The target is 3-deoxy-D-manno-octulosonate 8-phosphate phosphatase from Salibacter.

Target sequence: MSEHYLKKLPQITTLVFDVDGVLTDGSVTLMPDGEMIRTLNTKDGFAMKQAAKAGLRMIAITRGSSQIVKDSLLRLGFEDVALNIIDKLDKYDEYRHIYDLQEDEVLYMGDDLPDLEVMREVGLPTCPKDAVKEVRDECVYISPFDGGRGCVRDVIEKVMRAKELWS

Starting minibinder: QDEDEDRYQMKFYENSGTLVITDTKGGLRFLIELGNMSPKEIDEDFEAVVLAMGISEENRERLRRELRRYQ

Predicted complex (target, then binder):
């Protein structure tokens, strides 16, 4: 993508993330006792903590059902985490009204077809490098990092640097 | 139990240079890729894990002692 997205960064006050394929690589590790483990990257964790301290709003919208992931993101400073969401646009529209979100102030990061409708409604649609083609084609910015490999840190750091909040 | 010293485990994978902290009770882990990280960056990433997992001060102290082996 062109450098045009750089002009959009200073206006961002809300970042909305998918979980699987964005905060994770989309995989789940199955343990012998049947336990399922999702793996997050600490670089993303650090960045989300810093964004919350700087007053940026973070929201997660996921089809997944993991309460432990929700609890962890809330501890890191997420404003809201919506689990078990099939219609992501419907949920995003709810948040738009609750938080009075302005299109040009929202960054969305998604990786797959369920994300497309929301991405068309935000000022800065983004995705990880390994997002599906249809998502990549809709993005203003494609991260050079894969899902679960720092793509969330990448966009948080860019937003925060543009606002002179990254330390 | 939340304060159980066995709940949070740290394991180093020498072949990949990856340190993994696992919450054995809740199905979540964090991956730390140590390769190009300064000791300060490792400490900062560790503190984000402590926050995210709600790790008690006692377990935090134990895990921090283990972490220093990699710094």
């Amino acid at each position: 993508m062109s450098e045009h997205y750089l002009k959009k960064l200073p206006q961002i006050t809300t970042l909305v993330f998918d979980v699987d394929g964005v905060l994770t690589d989309g995989s789940v590790t199955l343990m012998p006792d049947g336990e399922m483990i999702r793996t997050l990257n600490t670089k993303d964790g650090f960045a989300m903590k810093q964004a919350a301290k700087a007053g940026l709003r973070m929201i997660a919208i996921t089809r997944g059902s993991s309460q432990i992931v929700k609890d962890s993101l809330l501890r890191l400073g997420f404003e809201d985490v919506a689990l078990n969401i099939i219609d992501k646009l419907d949920k995003y529209d709810e948040y738009r009204h609750i938080y009075d979100l302005q299109e040009d102030e929202v960054l969305y990061m998604g990786d797959d077809l369920p994300d497309l409708e929301v991405m068309r409604e935000v000022g800065l649609p983004t995705c990880p490098k390994d997002a599906v083609k249809e998502v990549r084609d809709e993005c203003v910015y494609i991260s050079p990092f894969d899902g679960g490999r720092g793509c969330v840190r990448d966009v948080i750091e860019k937003v925060m640097r543009a606002k002179e909040l990254w330390s | 139990q939340d304060e159980d010293e066995d709940r949070y485990q740290m394991k180093f994978y020498e072949n990949s240079g990856t340190l993994v902290i696992t919450d054995t009770k809740g199905g979540l882990r964090f991956l730390i890729e140590l390769g190009n990280m300064s000791p300060k960056e490792i400490d900062e990433d560790f503190e984000a894990v402590v926050l995210a997992m709600g790790i008690s001060e006692e377990n935090r102290e134990r895990l921090r002692r283990e972490l220093r082996r990699y710094q």

Every structure and outcome here is a computer prediction, and none has been measured in a lab.

## Mutant 1: strand 3 and helix 1

L31H+E47Q is strongly disfavored by the calculation. In the starting design, which is the current lead, binder L31 sits on strand 3, resting against target T39 while its backbone hydrogen-bonds to L40 and T42. Binder E47, on helix 1, only grazes target K49. The mutant has no reliable predicted placement. A polar ring may suit the T39 surface less well than leucine, but the two mutations cannot be separated.

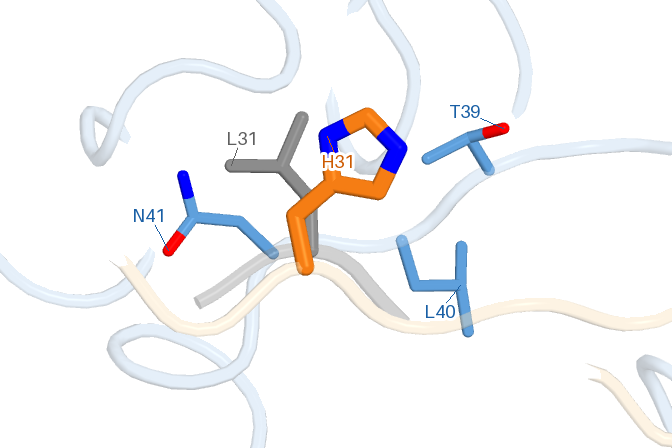
L31H near target T39, L40 and N41, with the old side chain gray, the new one orange and target residues blue. Only one of the repeated predictions is pictured each time, with dashes for its possible hydrogen bonds; the text follows the consensus of the predictions, so the two can differ.

## Mutant 2: two glycines and an alanine

The calculation heavily disfavors G27Y+A48I+G54Q. Binder G27, on strand 3, makes backbone hydrogen bonds to target E35 and R38. A48 lies against target F46, and G54, in a loop, brushes target R75. The mutant cannot be placed with confidence. Every mutation adds bulk, so crowding at one of these sites is plausible.

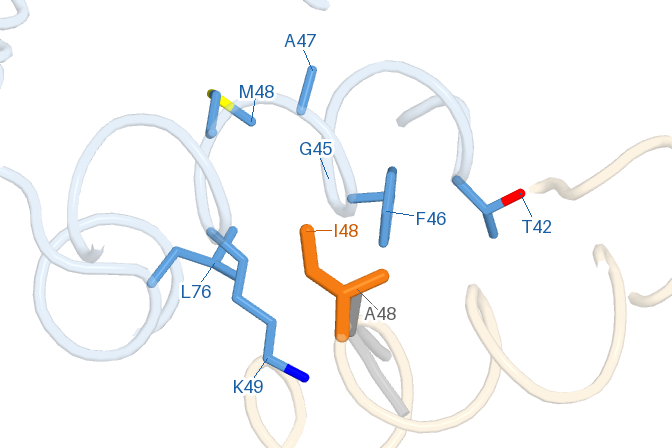
A48I, overlaid on the earlier pose, near target T42, G45, F46, K49 and L76.

## Mutant 3: neighbors on strand 3

L28Q+R29I+M53Y is also disfavored by a wide margin. Binder L28 makes nonpolar contact with target L40 and I68. R29 lies over target I37 and T39, hydrogen-bonds to T29 and T39, and pairs its backbone with R38 and L40. Binder M53, on helix 1, hardly reaches target R75.

No dependable pose emerges. The strand mutations put a polar group on a greasy patch and remove a hydrogen-bonding side chain, and either could be costly.

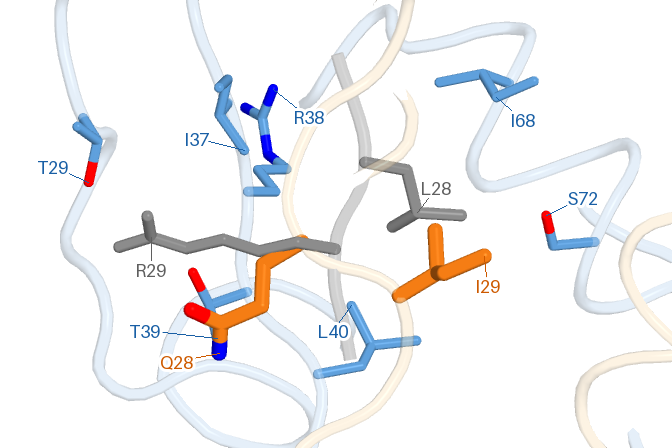
L28Q and R29I, overlaid on the earlier pose, near target T29, I37, T39, L40 and I68.

## Mutant 4: a leucine isomer

L31I makes essentially no difference to the calculation, and the current lead stays. Isoleucine keeps the contact with target T39 and the backbone bonds to L40 and T42. This position seems to work largely through its main chain, which another aliphatic residue can supply.

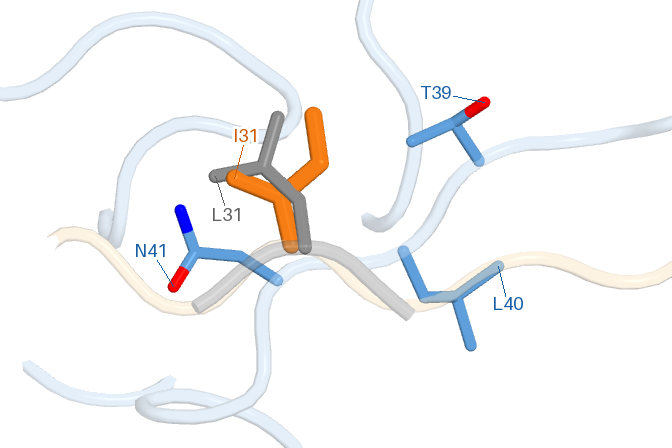
L31I beside target T39, L40 and N41.

## Mutant 5: tryptophan on helix 1

D45W is sharply disfavored. Binder D45 touches target T42 and hydrogen-bonds to it, whereas the mutant has no trustworthy pose. As this is a single mutation, the cost belongs to position 45. The large indole may not fit, or may be unable to reproduce the bond to T42.

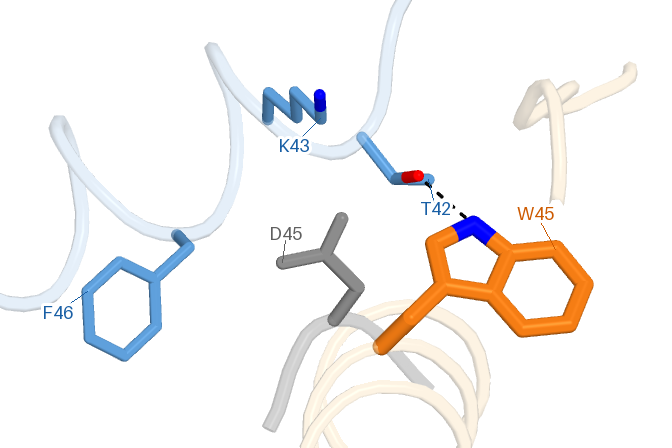
D45W near target T42, K43 and F46.

## Mutant 6: positions 29, 44 and 52

With R29L+E44K+A52S, the calculation strongly disfavors the change. Leucine cannot make the side-chain hydrogen bonds of binder R29. On helix 1, E44 lies against target F46, while A52 nestles against target S72 and L76 and bonds through its backbone to S72 and R75. The mutant's position is uncertain, and lost hydrogen bonds, a reversed charge or a hydroxyl in a tight space could each be responsible.

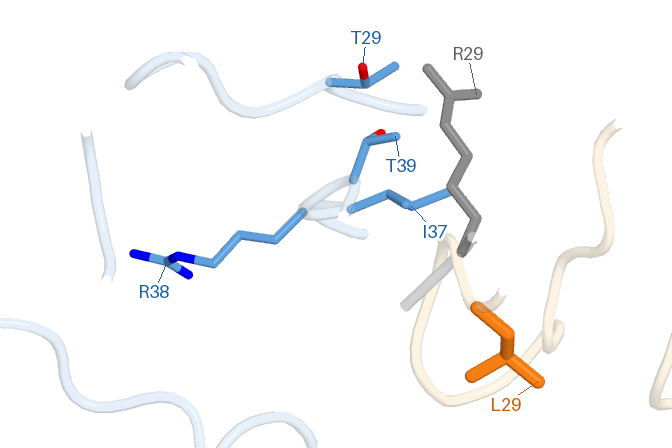
R29L, overlaid on the earlier pose, near target T29, I37, R38 and T39.

## Mutant 7: arginine and methionine

G27R+E47M is heavily disfavored, with no credible pose. Binder E47 has only a glancing contact with target K49, so suspicion falls more on G27, whose backbone bonds to target E35 and R38. A long side chain might disturb that close approach, though this pair does not prove it.

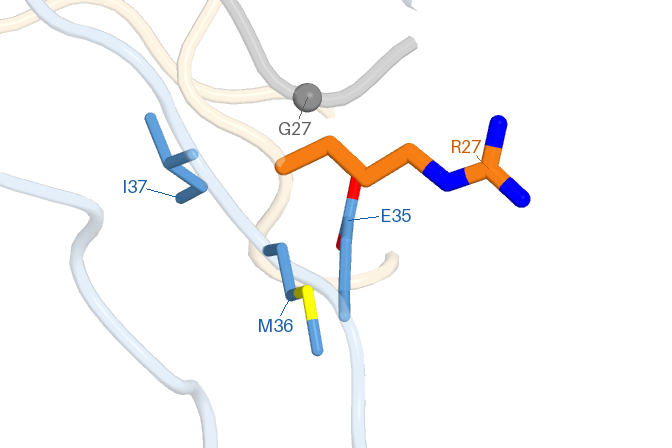
G27R, overlaid on the earlier pose, near target E35, M36 and I37.

## Mutant 8: two aromatic rings

The calculation disfavors R29Y+L51F by a large margin. Binder L51, on helix 1, fits against target K49, R75 and L76, and R29 reaches across target I37 and T39. Both flexible side chains become rigid rings, and the complex is no longer modelled reliably. Either ring might be too bulky for its site.

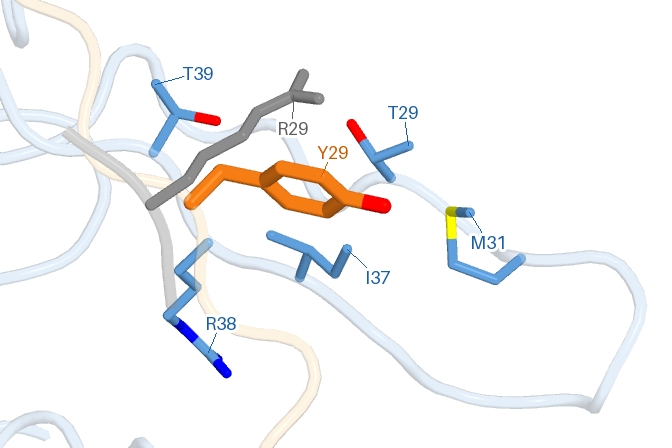
R29Y, overlaid on the earlier pose, near target T29, M31, I37, R38 and T39.

## Mutant 9: strand, loop and helix

L31W+M37L+A52P is strongly disfavored and yields no firm pose. Binder M37, in a loop, has no consistent target contact. Tryptophan is much larger than the leucine that meets target T39, and proline could distort helix 1 where the A52 backbone bonds to target S72 and R75. Those two are the likelier causes.

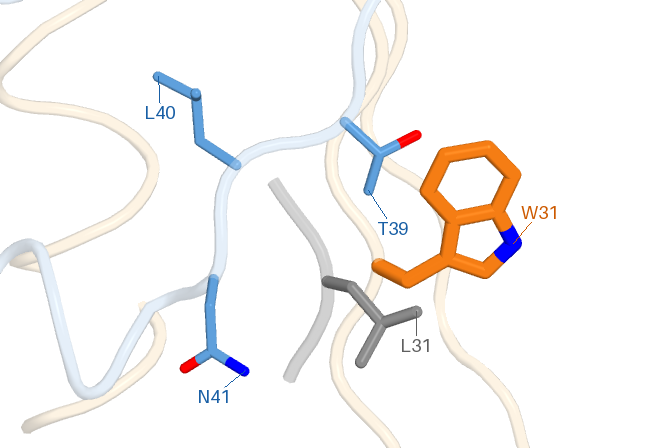
L31W near target T39, L40 and N41.

## Mutant 10: two lysines and a valine

F30K+L31V+G54K is disfavored to a similar degree, and its placement is unresolved. Binder F30 covers target L40 and T42, so lysine puts a charge on a largely nonpolar contact. A lysine at 54 could also be repelled by target R75. Valine at 31, facing target T39, resembles the tolerated isoleucine and is the weakest suspect.

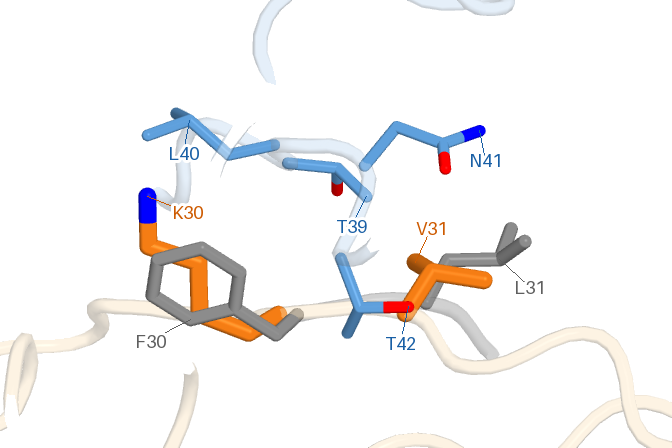
L31V and F30K, overlaid on the earlier pose, near target T39, L40, N41 and T42.

## Mutant 11: phenylalanine at 51

On its own, L51F is disfavored by the calculation. Leucine's fit against target K49, R75 and L76 gives way to an uncertain pose, suggesting that a flat ring suits this site poorly. The loss is smaller than in mutant 8, so R29Y probably added a cost there.

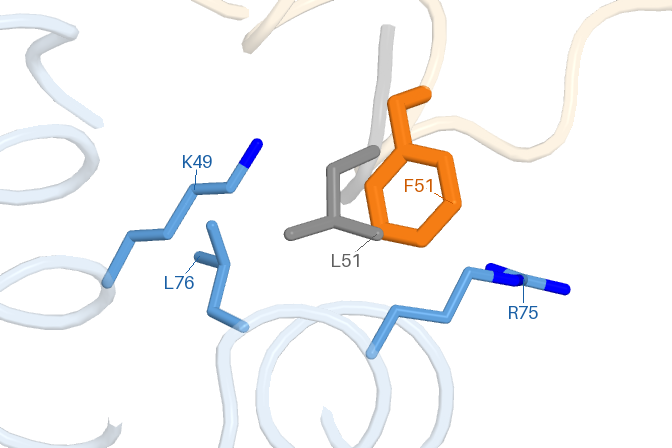
L51F near target K49, R75 and L76.

## Mutant 12: glutamine and leucine

R29Q+M53L is favored by the calculation and becomes the current lead. Binder Q29 keeps the contacts with target I37 and T39, the hydrogen bond to T39 and the backbone pairing with R38 and L40, giving up the bond to T29. L53 lightly touches target S72 as well as R75. Binder L28 now also reaches target R38 and V69.

The strand may settle more closely with a shorter residue at 29 that can still bond to target T39, although neither mutation can take the credit alone.

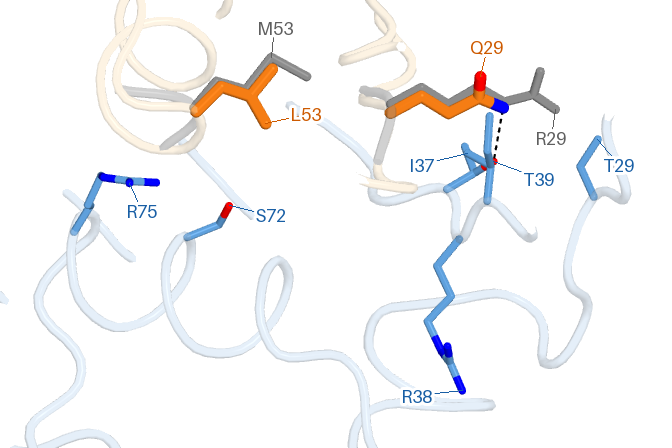
R29Q and M53L near target T29, I37, T39, S72 and R75.

## Mutant 13: leucine at 33

The calculation disfavors E33L relative to the new lead. Binder E33, on strand 3, forms a salt bridge with R149 in a target loop, while leucine finds no lasting contact. Losing the charge pair is the likely cost.

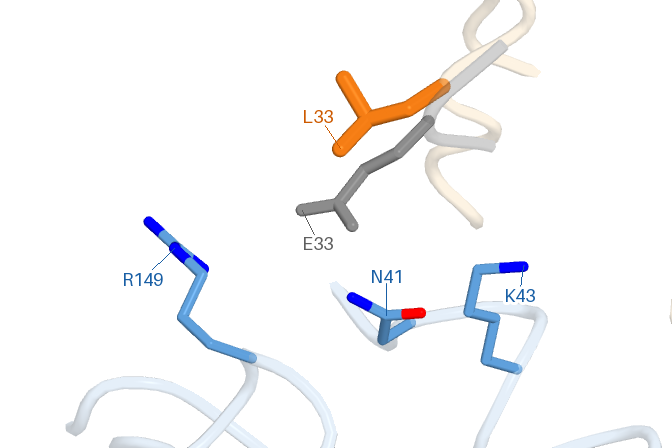
E33L near target N41, K43 and R149.

## Mutant 14: histidine at 52

A52H is strongly disfavored. In the current lead, the binder's alanine touches target L76 and its backbone bonds to S72 and R75. With histidine, no pose is convincing. The helix probably comes too close to the target here to admit a ring, which would also fit the results for the mutants containing serine or proline.

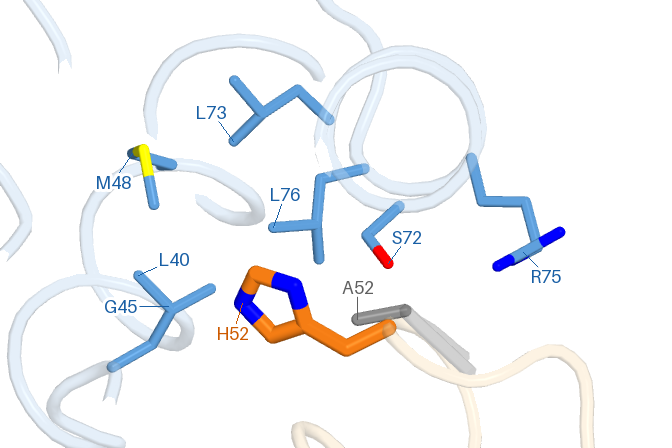
A52H among target L40, G45, M48, S72, L73, R75 and L76.

## Mutant 15: strands 2 and 3

D23P+L28F+F30Y is heavily disfavored and cannot be positioned reliably. Binder D23 scarcely touches target I68, but proline could disrupt strand 2. L28 fits among target R38, L40, I68 and V69, where phenylalanine may be too large. Tyrosine adds a hydroxyl to the ring that meets target L40 and T42. Any of these could explain the loss.

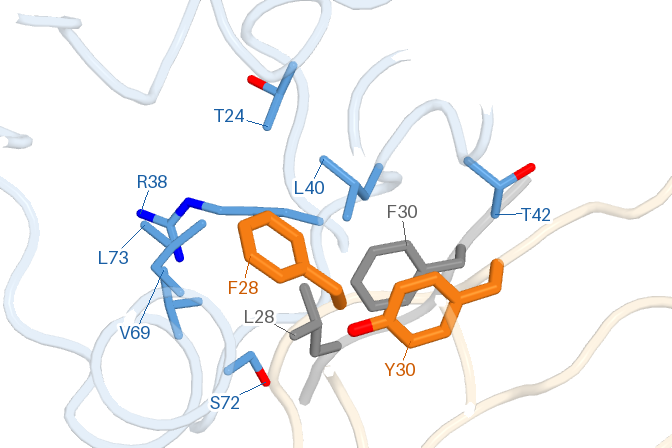
L28F and F30Y near target R38, L40, T42, V69 and S72.

## Mutant 16: histidine at 45

D45H is strongly favored and takes over as the current lead. Histidine retains the hydrogen bond and contact with target T42 and extends to K43 and F46. Binder E33 gains a hydrogen bond to target N41, while binder A48 and V49 lose their close contacts with target F46 and T42, respectively.

Comparison with D45W suggests that this site rewards a compact polar ring, which covers more surface than aspartate while preserving its hydrogen bond.

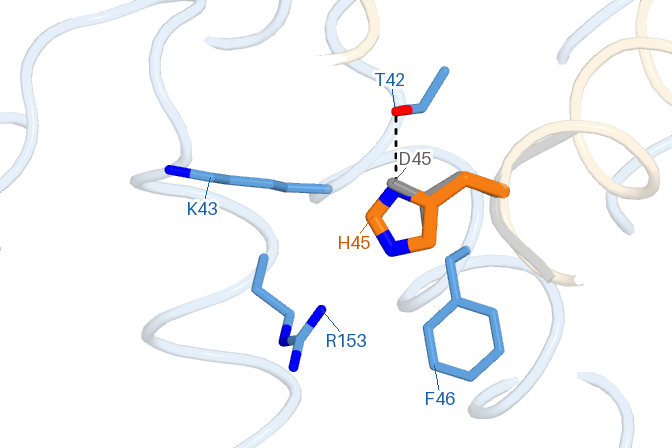
D45H beside target T42, K43 and F46.

## Mutant 17: a methyl group at 54

The calculation is indifferent to G54A, so it is not carried forward. The binder's alanine rests against target R75, which glycine only skimmed, and A52 regains contact with target S72. Extra contacts do not always improve a prediction.

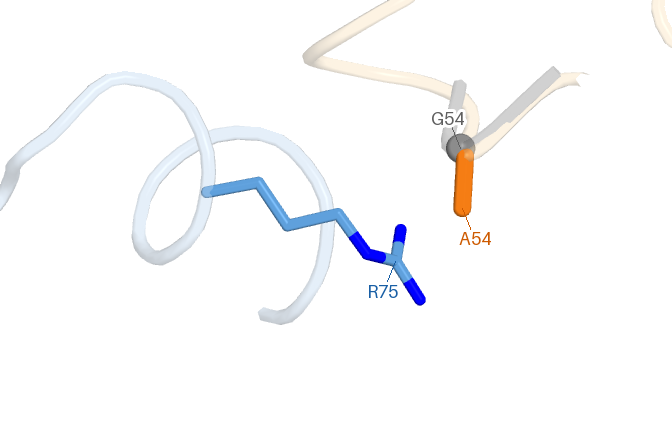
G54A beside target R75.

## Mutant 18: a tyrosine and two valines

F12Y+L31V+A48V is favored and becomes the current lead. Binder position 12, on strand 1, has no persistent target contact before or after. V31 preserves the contact with target T39 and the backbone bonds to L40 and T42. V48 sits against target G45 and F46, which alanine only grazed in the previous lead.

Better filling at 48 is a reasonable explanation, but no mutant isolates it. The result also suggests that the lysines, rather than L31V, were the trouble in mutant 10.

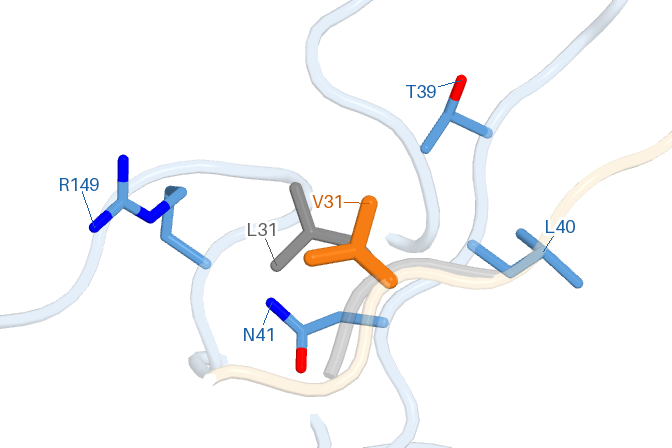
L31V near target T39, L40, N41 and R149.

## The final design

The best design overall is mutant 18, which carries F12Y+R29Q+L31V+D45H+A48V+M53L. It is strongly favored over the start, and its interface is predicted with confidence.

Final sequence: QDEDEDRYQMKYYENSGTLVITDTKGGLQFVIELGNMSPKEIDEHFEVVVLALGISEENRERLRRELRRYQ

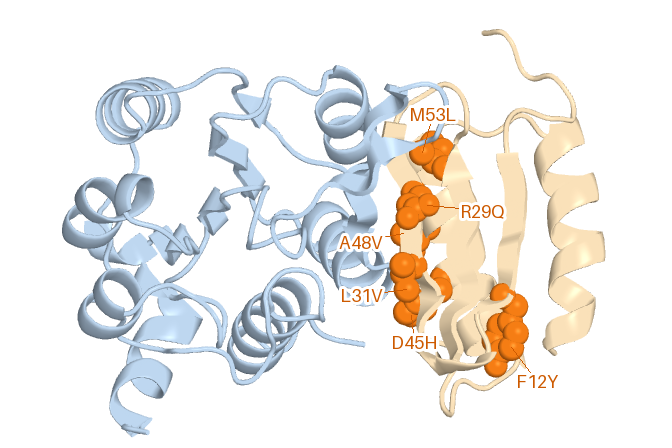
The final complex, with the target pale blue, the binder pale orange and side chains that differ from the start shown as orange spheres.

## What this target wants

The predictions favor a binder strand, positions 27 to 33, that pairs its backbone with target R38, L40 and T42. The favored arrangement has glycine at 27, leucine at 28 and phenylalanine at 30, the last two covering target L40. Glutamine at 29 bonds to target T39, an aliphatic residue suits 31, and I32 meets target T42. Position 33 prefers an acid, which in the final model pairs with target K43 and R149.

On helix 1, the predictions favor histidine at 45 against target T42, K43 and F46, with E44 and V48 also meeting F46. Leucine at 51 and a small residue at 52 suit the target helix bearing S72, R75 and L76.

The clearest changes to avoid are tryptophan at 45, histidine at 52, phenylalanine at 51 and leucine in place of the acid at 33. Large residues at 27, isoleucine, leucine or tyrosine at 29, rings at 31 and replacements at 28 or 30 are also suspect, though they are disfavored only in combination with other mutations.